Reading the interface between a minibinder and a methyltransferase

The target, a methyltransferase sequence from Alphaproteobacteria: MAGALRPGGTLLIANLTSFNTAGQPTGWTRDGEGSARFTIDHYMDERPIWLSWRGIRIQNWHRPLSKYMTLLLDQGLLLRMFVEPEPSGGDPARIAIHRRVPYFHIMEWQKPD

The starting binder, 64 residues long: MTKYRIYKIDDFYLVRFEKEDGTGEFYVAGDYESARKKAKPFRRERLSKSFIALSNNTFVPIDD

The predicted pose of the binder on its target:
Amino acid sequence: MAGALRPGGTLLIANLTSFNTAGQPTGWTRDGEGSARFTIDHYMDERPIWLSWRGIRIQNWHRPLSKYMTLLLDQGLLLRMFVEPEPSGGDPARIAIHRRVPYFHIMEWQKPD
Amino acid sequence: MTKYRIYKIDDFYLVRFEKEDGTGEFYVAGDYESARKKAKPFRRERLSKSFIALSNNTFVPIDD
């Protein structure tokens, strides 16, 4: 992946957060008082996870955040941006959920000149 | 001239802006109309200095 970048080129990554994938397949559950909670476990174990998308089961992966960061650092790339965004506009209830658990992150990496 | 592209991420929209020097920024919108309003003053073109890796099926470019 990084080998295809020209010097000074930029790699943009949008990916599910490791917090999100560590909690799959369930994610949200209710505690003994009925409150919704997002639980993560087995965070350090790289594993396949299965997501439903448009009625189809799609395989994705859980990996610790450090695994992604180390892979890109080992390629000699420079981290220029890392954000866990809060969307603007749209359904307020969905936006509020992203304040509780970041679902995705955006990273920008640059290949040195 | 600043260029942009819009991507769908799950139920949200990512607007990536790229300046002539290849630097850029992001705006994330909860609906498509908000993304379009943010992008409206700029030109929609292929980004020239970025290689974009979207790591799951919920991240697709929106042609517009």

The binder initially pairs one strand with the target's Thr10 to Ala14 and another with the loop at Ser88. Between them, its side chains cover the target's Leu12, Pro87, Phe104 and Ile106, with Arg94 and Glu108 nearby. All structures and binding effects here are model predictions, so experiments might show otherwise.

Each step alters the parent sequence, the best design so far, which changes only when a variant improves on it.

Does changing aspartate 11 to glutamate and threonine 58 to tyrosine tighten or loosen binding? The old residues meet the target's Arg94 and Trp53, respectively. Neither: predicted binding is about the same. The larger side chains keep those partners, including the salt bridge to Arg94.

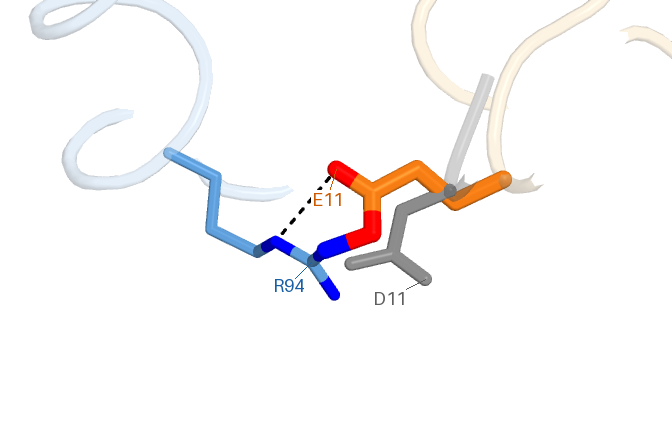
Aspartate 11 to glutamate beside the target's Arg94, with the old side chain gray, the new orange and target residues blue. Dashes in these pictures mark polar contacts in a single prediction; only those that persist from model to model count as bonds in the text.

Should we expect a boost from phenylalanine 12 to glutamine with phenylalanine 51 to threonine? The first ring lies against the target's Pro87, His98 and Phe104, the second against Met1, Leu5 and Leu11. No, expect little change. Glutamine adds a hydrogen bond to His98 and threonine keeps the strand pairing, perhaps offsetting the lost rings.

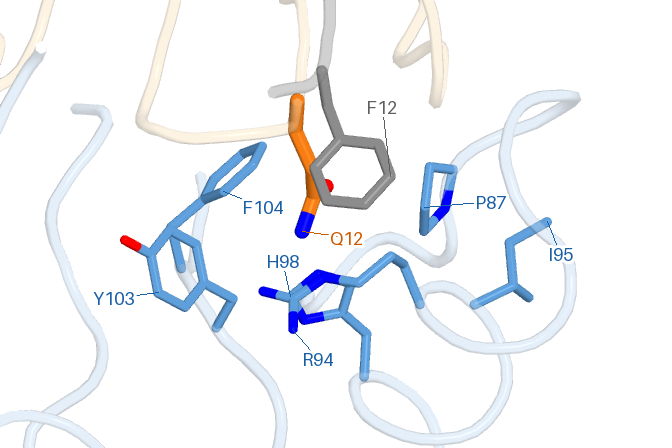
Phenylalanine 12 to glutamine near the target's Pro87, His98 and Phe104.

Would binding be better or worse after arginine 16 to lysine and serine 55 to glutamate? Arginine forms a salt bridge with the target's Glu108, and serine hydrogen-bonds to Ala14 and Asn15. The prediction is similar binding. Those links go, but glutamate finds the target's Arg63 and Tyr68, possibly an even trade.

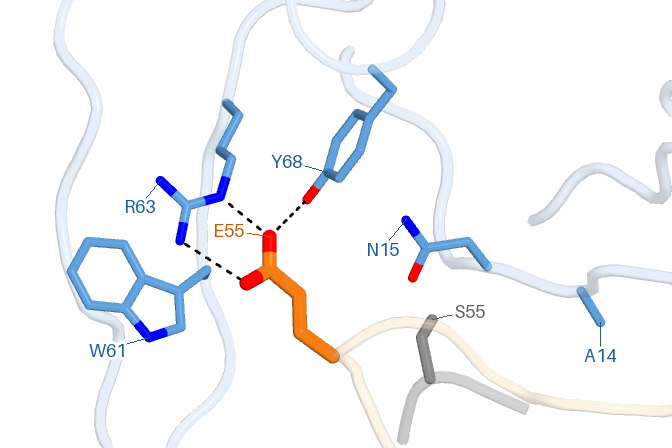
Serine 55 to glutamate near the target's Asn15, Arg63 and Tyr68.

What does valine 28 to leucine do to affinity? Valine rests on the target's Pro85 and Pro87, its backbone bonded to Ser88. Predicted affinity rises greatly, and this becomes the parent sequence. Leucine keeps those contacts and reaches the target's Phe104 as the binder shifts position. Its extra length probably fills this hydrophobic patch better.

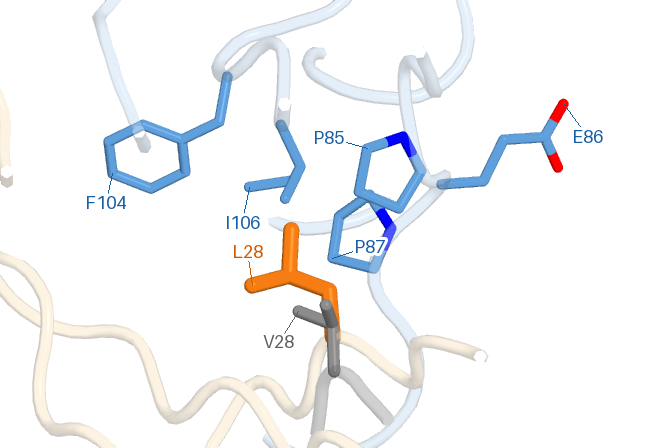
Valine 28 to leucine among the target's Pro85, Pro87 and Phe104.

Is binding predicted to strengthen with tyrosine 7 to methionine and alanine 53 to phenylalanine? Tyrosine touches the target's Leu12, while alanine's backbone pairs with Leu12 and Ala14. No, it appears comparable. Both new side chains contact Leu12, but position 53 trades its backbone bonds for nonpolar contact.

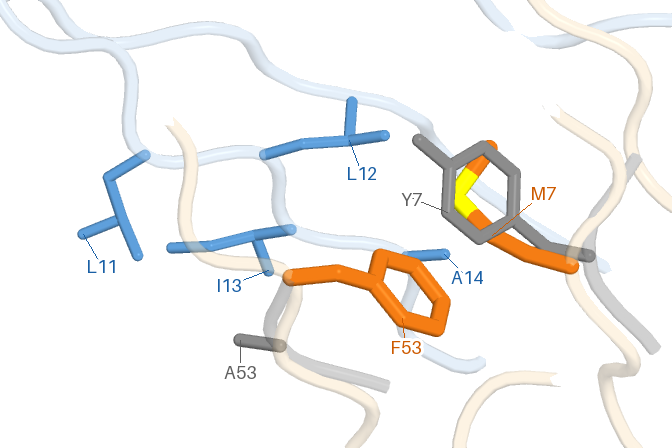
Tyrosine 7 to methionine and alanine 53 to phenylalanine by the target's Leu12 and Ala14.

Does aspartate 11 to glutamate, now with isoleucine 62 to leucine, tighten or loosen binding? Aspartate pairs with the target's Arg54 and bonds through its backbone to Arg94; isoleucine has no lasting partner. Modelled binding is looser. Glutamate exchanges both links for a salt bridge to Arg94, and leucine stays unengaged. Since glutamate was tolerated earlier, the cause is uncertain.

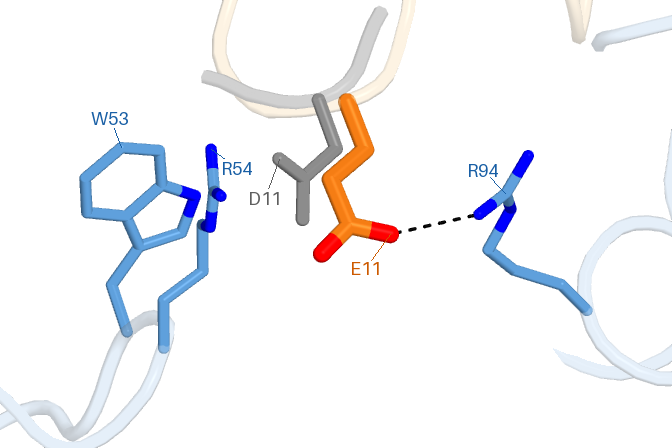
Aspartate 11 to glutamate near the target's Arg54 and Arg94.

Should we expect a gain from leucine 54 to lysine? Leucine only grazes the target's Ala14 and Asn15. No, expect much the same binding. Lysine makes no persistent contact, and there was probably little to lose.

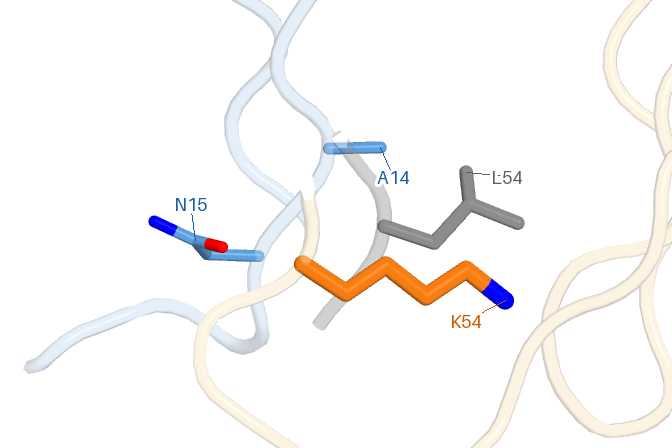
Leucine 54 to lysine beside the target's Ala14 and Asn15.

Would the binder fare better or worse after isoleucine 9 to leucine and phenylalanine 12 to tyrosine? Both touch the target's Phe104, and the ring also meets Pro87, His98 and Tyr103. Better, the prediction says, and both are carried forward. Leucine adds the target's Ala14, while tyrosine reaches Arg94 and hydrogen-bonds to His98. Its hydroxyl plausibly suits this polar rim, though either replacement could be responsible.

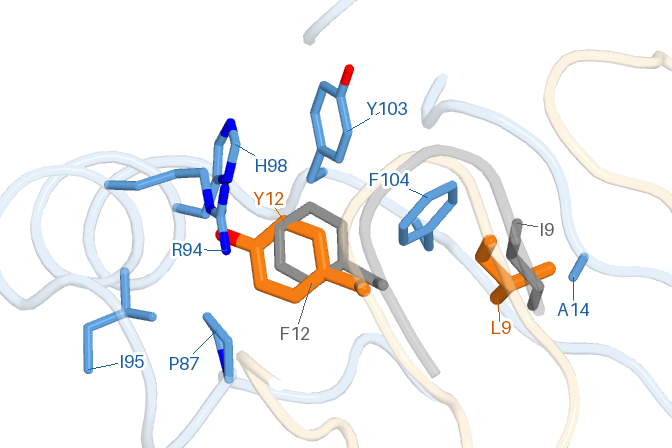
Isoleucine 9 to leucine and phenylalanine 12 to tyrosine near the target's Ala14, His98 and Phe104.

How does affinity respond to tyrosine 12 to phenylalanine with glycine 30 to alanine? Tyrosine bonds to the target's His98, and glycine's backbone to Ser88, Gly89 and Arg94. Computed affinity decreases. The bonds to His98 and Gly89 disappear. The missing hydroxyl may matter, or alanine may fit the loop less well than flexible glycine.

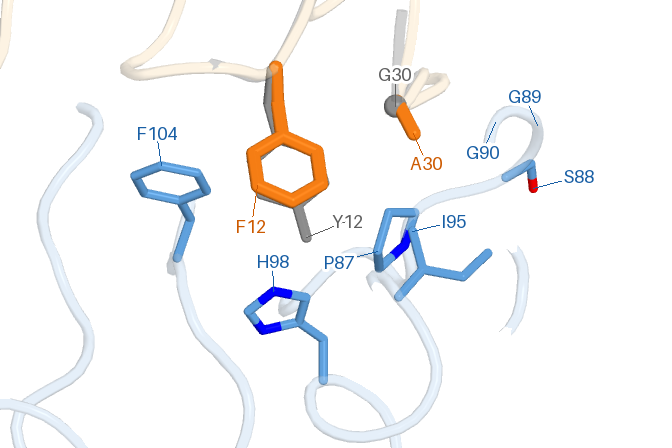
Tyrosine 12 to phenylalanine and glycine 30 to alanine near the target's Ser88, Gly89 and His98.

Is binding predicted to be stronger with phenylalanine 26 to tryptophan and phenylalanine 59 to valine? The first covers the target's Leu12, Met81, Val83, Ile106 and Glu108; the second meets Tyr68, Leu71 and Leu72. No, it appears far weaker. Tryptophan bonds to Glu108 but leaves Met81, valine loses contact, and the binder's Asp21 parts from the target's Arg80. Crowding at 26 or lost reach at 59 could explain it.

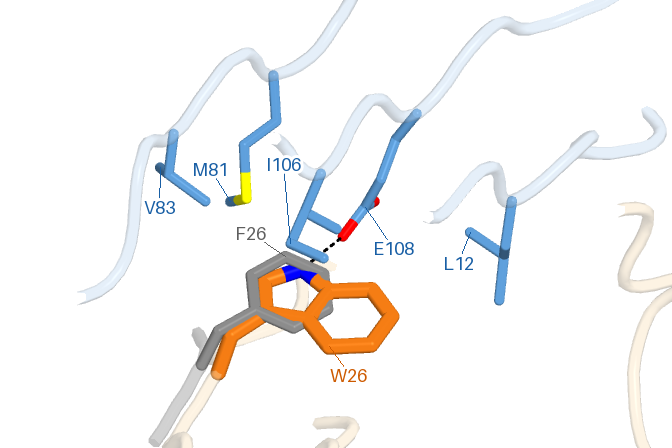
Phenylalanine 26 to tryptophan over the target's Leu12, Met81, Ile106 and Glu108.

Do arginine 16 to tyrosine and phenylalanine 59 to leucine make binding tighter or looser? Arginine pairs with the target's Glu108, and phenylalanine leans on Tyr68, Leu71 and Leu72. Looser, according to the prediction. The binder moves, tyrosine settles on the target's Leu12, and leucine merely brushes Ala14. Salt bridges to Glu108 and Arg80 vanish, which may add to the cost of losing the ring's contacts.

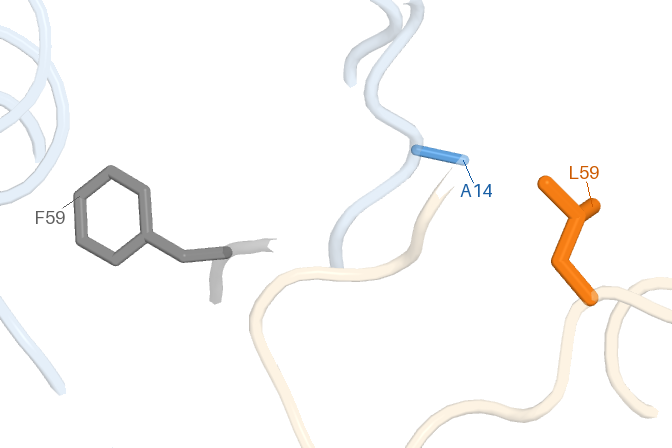
Phenylalanine 59 to leucine near the target's Ala14, with the old binder overlaid on the new pose.

Should phenylalanine 51 to lysine with aspartate 63 to tryptophan boost binding? Phenylalanine now holds the target's Thr10 only through its backbone, and aspartate skims Met1. No change is expected. Lysine makes only glancing contact and tryptophan nothing lasting, suggesting that neither old side chain contributes much.

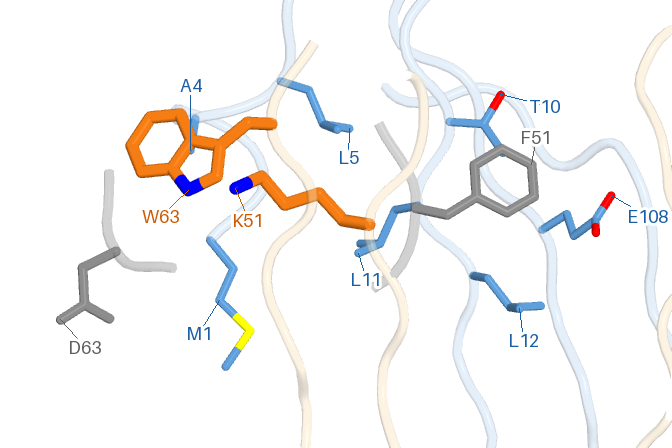
Phenylalanine 51 to lysine and aspartate 63 to tryptophan near the target's Met1, Leu5 and Thr10.

Would binding be better or worse after phenylalanine 51 to leucine and phenylalanine 59 to methionine? The former bonds to the target's Thr10 backbone; the latter touches Tyr68, Leu71 and Leu72. Predicted binding is better, and both enter the parent sequence. Leucine rests against Thr10, whose backbone now pairs with the binder's Ser50. Methionine moves to the target's Leu12 and Ala14, where a long, flexible chain may fit as valine and leucine did not. Their separate contributions are unknown.

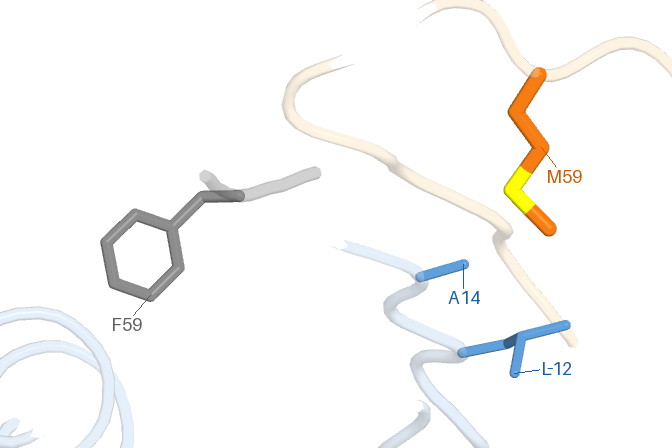
Phenylalanine 59 to methionine by the target's Leu12 and Ala14, with the old binder overlaid on the new pose.

What effect do arginine 16 to glycine and asparagine 56 to serine have on affinity? Arginine pairs with the target's Glu108, while asparagine hydrogen-bonds to Asn15, Leu16, Asn60 and Tyr68. Predicted affinity falls sharply. Neither new residue holds a contact, and the binder shifts. Besides these lost polar links, glycine may destabilize its strand.

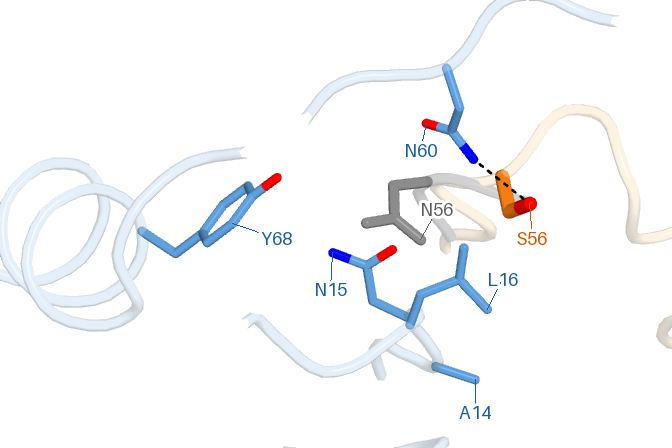
Asparagine 56 to serine among the target's Asn15, Leu16, Asn60 and Tyr68.

Is serine 50 to aspartate predicted to bind more strongly? Serine's backbone pairs with the target's Thr10. No, it appears comparable. Aspartate preserves the pairing, which needs no particular side-chain group.

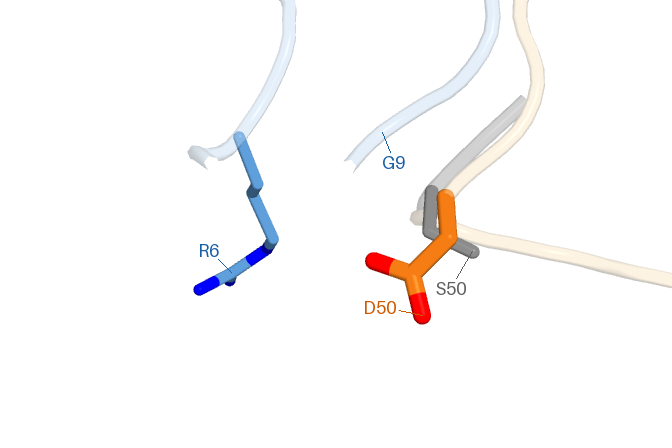
Serine 50 to aspartate near the target's Arg6 and Gly9.

Do tyrosine 12 to glutamine and asparagine 56 to glutamine tighten or loosen binding? Tyrosine meets the target's Pro87, His98, Tyr103 and Phe104, and asparagine bonds around Asn15. Modelled binding is much looser. Position 12 loses His98 and Tyr103, and position 56 swaps its network for a bond to the target's Trp61 backbone. Glutamine 12 was tolerated earlier in place of phenylalanine, so the longer amide at 56 is a suspect, though untested alone.

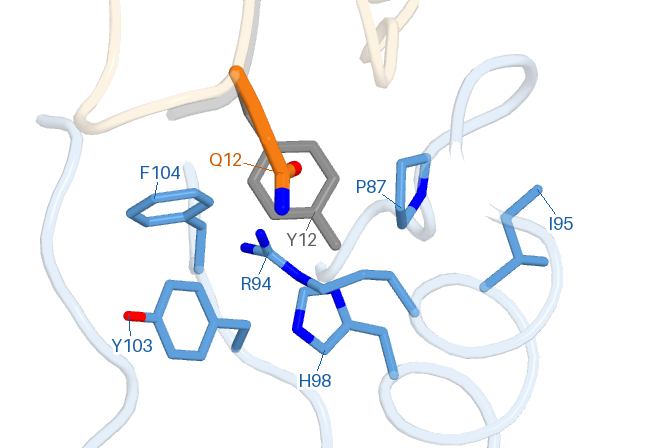
Tyrosine 12 to glutamine near the target's Pro87, His98, Tyr103 and Phe104.

Should we expect a boost from serine 50 to lysine with leucine 51 to phenylalanine? Both old residues engage the target's Thr10, serine through its backbone. No, expect a decline. Both replacements only brush Thr10, so the larger side chains may disturb pairing at this end of the strand.

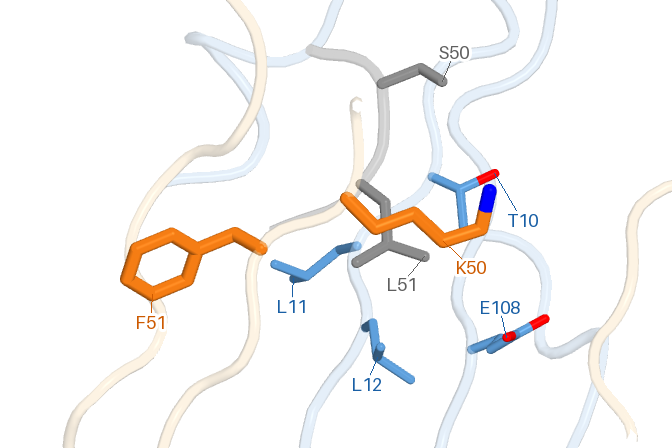
Serine 50 to lysine and leucine 51 to phenylalanine by the target's Thr10 and Leu12, with the old binder overlaid on the new pose.

Would the binder do better or worse after asparagine 57 to valine and threonine 58 to proline? Asparagine touches the target's Leu16, and threonine has no regular partner. Better, by prediction, and both are kept. Valine offers Leu16 a nonpolar surface, while proline meets the target's Trp53 and may stiffen the loop. Either or both could help.

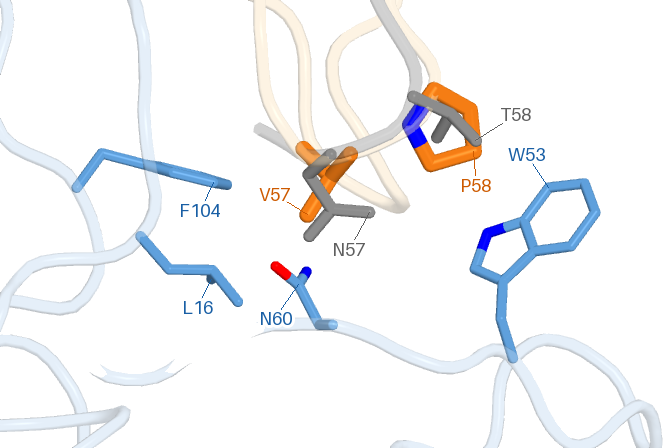
Asparagine 57 to valine and threonine 58 to proline beside the target's Leu16 and Trp53.

How do phenylalanine 17 to leucine and leucine 54 to lysine affect affinity? Phenylalanine makes no sustained contact; leucine now touches the target's Leu11 and pairs with the Leu12 and Ala14 backbone. There is no discernible predicted effect. Position 17 stays unengaged, and lysine keeps the contacts at 54, its hydrocarbon stem probably standing in for leucine.

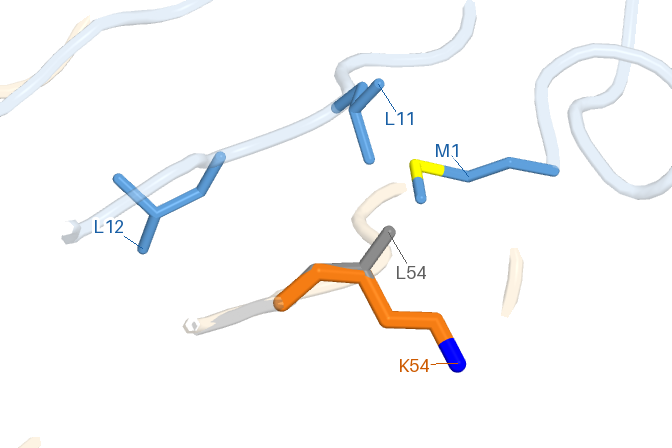
Leucine 54 to lysine beside the target's Leu11 and Leu12.

The best design overall carries the binder's Leu9, Tyr12, Leu28, Leu51, Val57, Pro58 and Met59. Its modelled interface is confident, and it is predicted to bind far better than the start.

Its sequence: MTKYRIYKLDDYYLVRFEKEDGTGEFYLAGDYESARKKAKPFRRERLSKSLIALSNVPMVPIDD

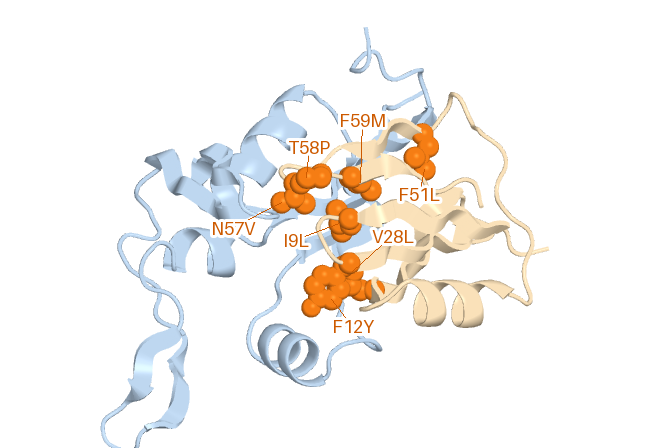
The final complex, with the target pale blue, the binder pale orange and side chains differing from the start as orange spheres.

The predictions favor a hydrophobic center held between backbone pairings with the target's Thr10 to Ala14 and its Ser88 loop. The clearest preference is leucine over valine at binder position 28, against the target's Pro85, Pro87 and Phe104. Around it, the favored binder has Leu9 on the target's Phe104, Phe26 over Leu12 and Ile106, and Met59 on Leu12 and Ala14. The binder's Leu51 lies against the target's Thr10, and its Val57 and Pro58 against Leu16 and Trp53.

At the rim, the predictions favor the binder's Tyr12 bonded to the target's His98, Asn56 beside Asn15, and Gly30 against the loop. The binder's Arg16 and Asp21 complement the target's Glu108 and Arg80, although lysine at 16 was tolerated early on. Position 54 also accepts lysine, and 50 accepts aspartate.

On evidence from paired replacements, they argue against enlarging binder residues 26 and 30, putting valine or leucine at 59, stripping the side chain from 16, adding bulk at both 50 and 51, or changing the short amide at 56.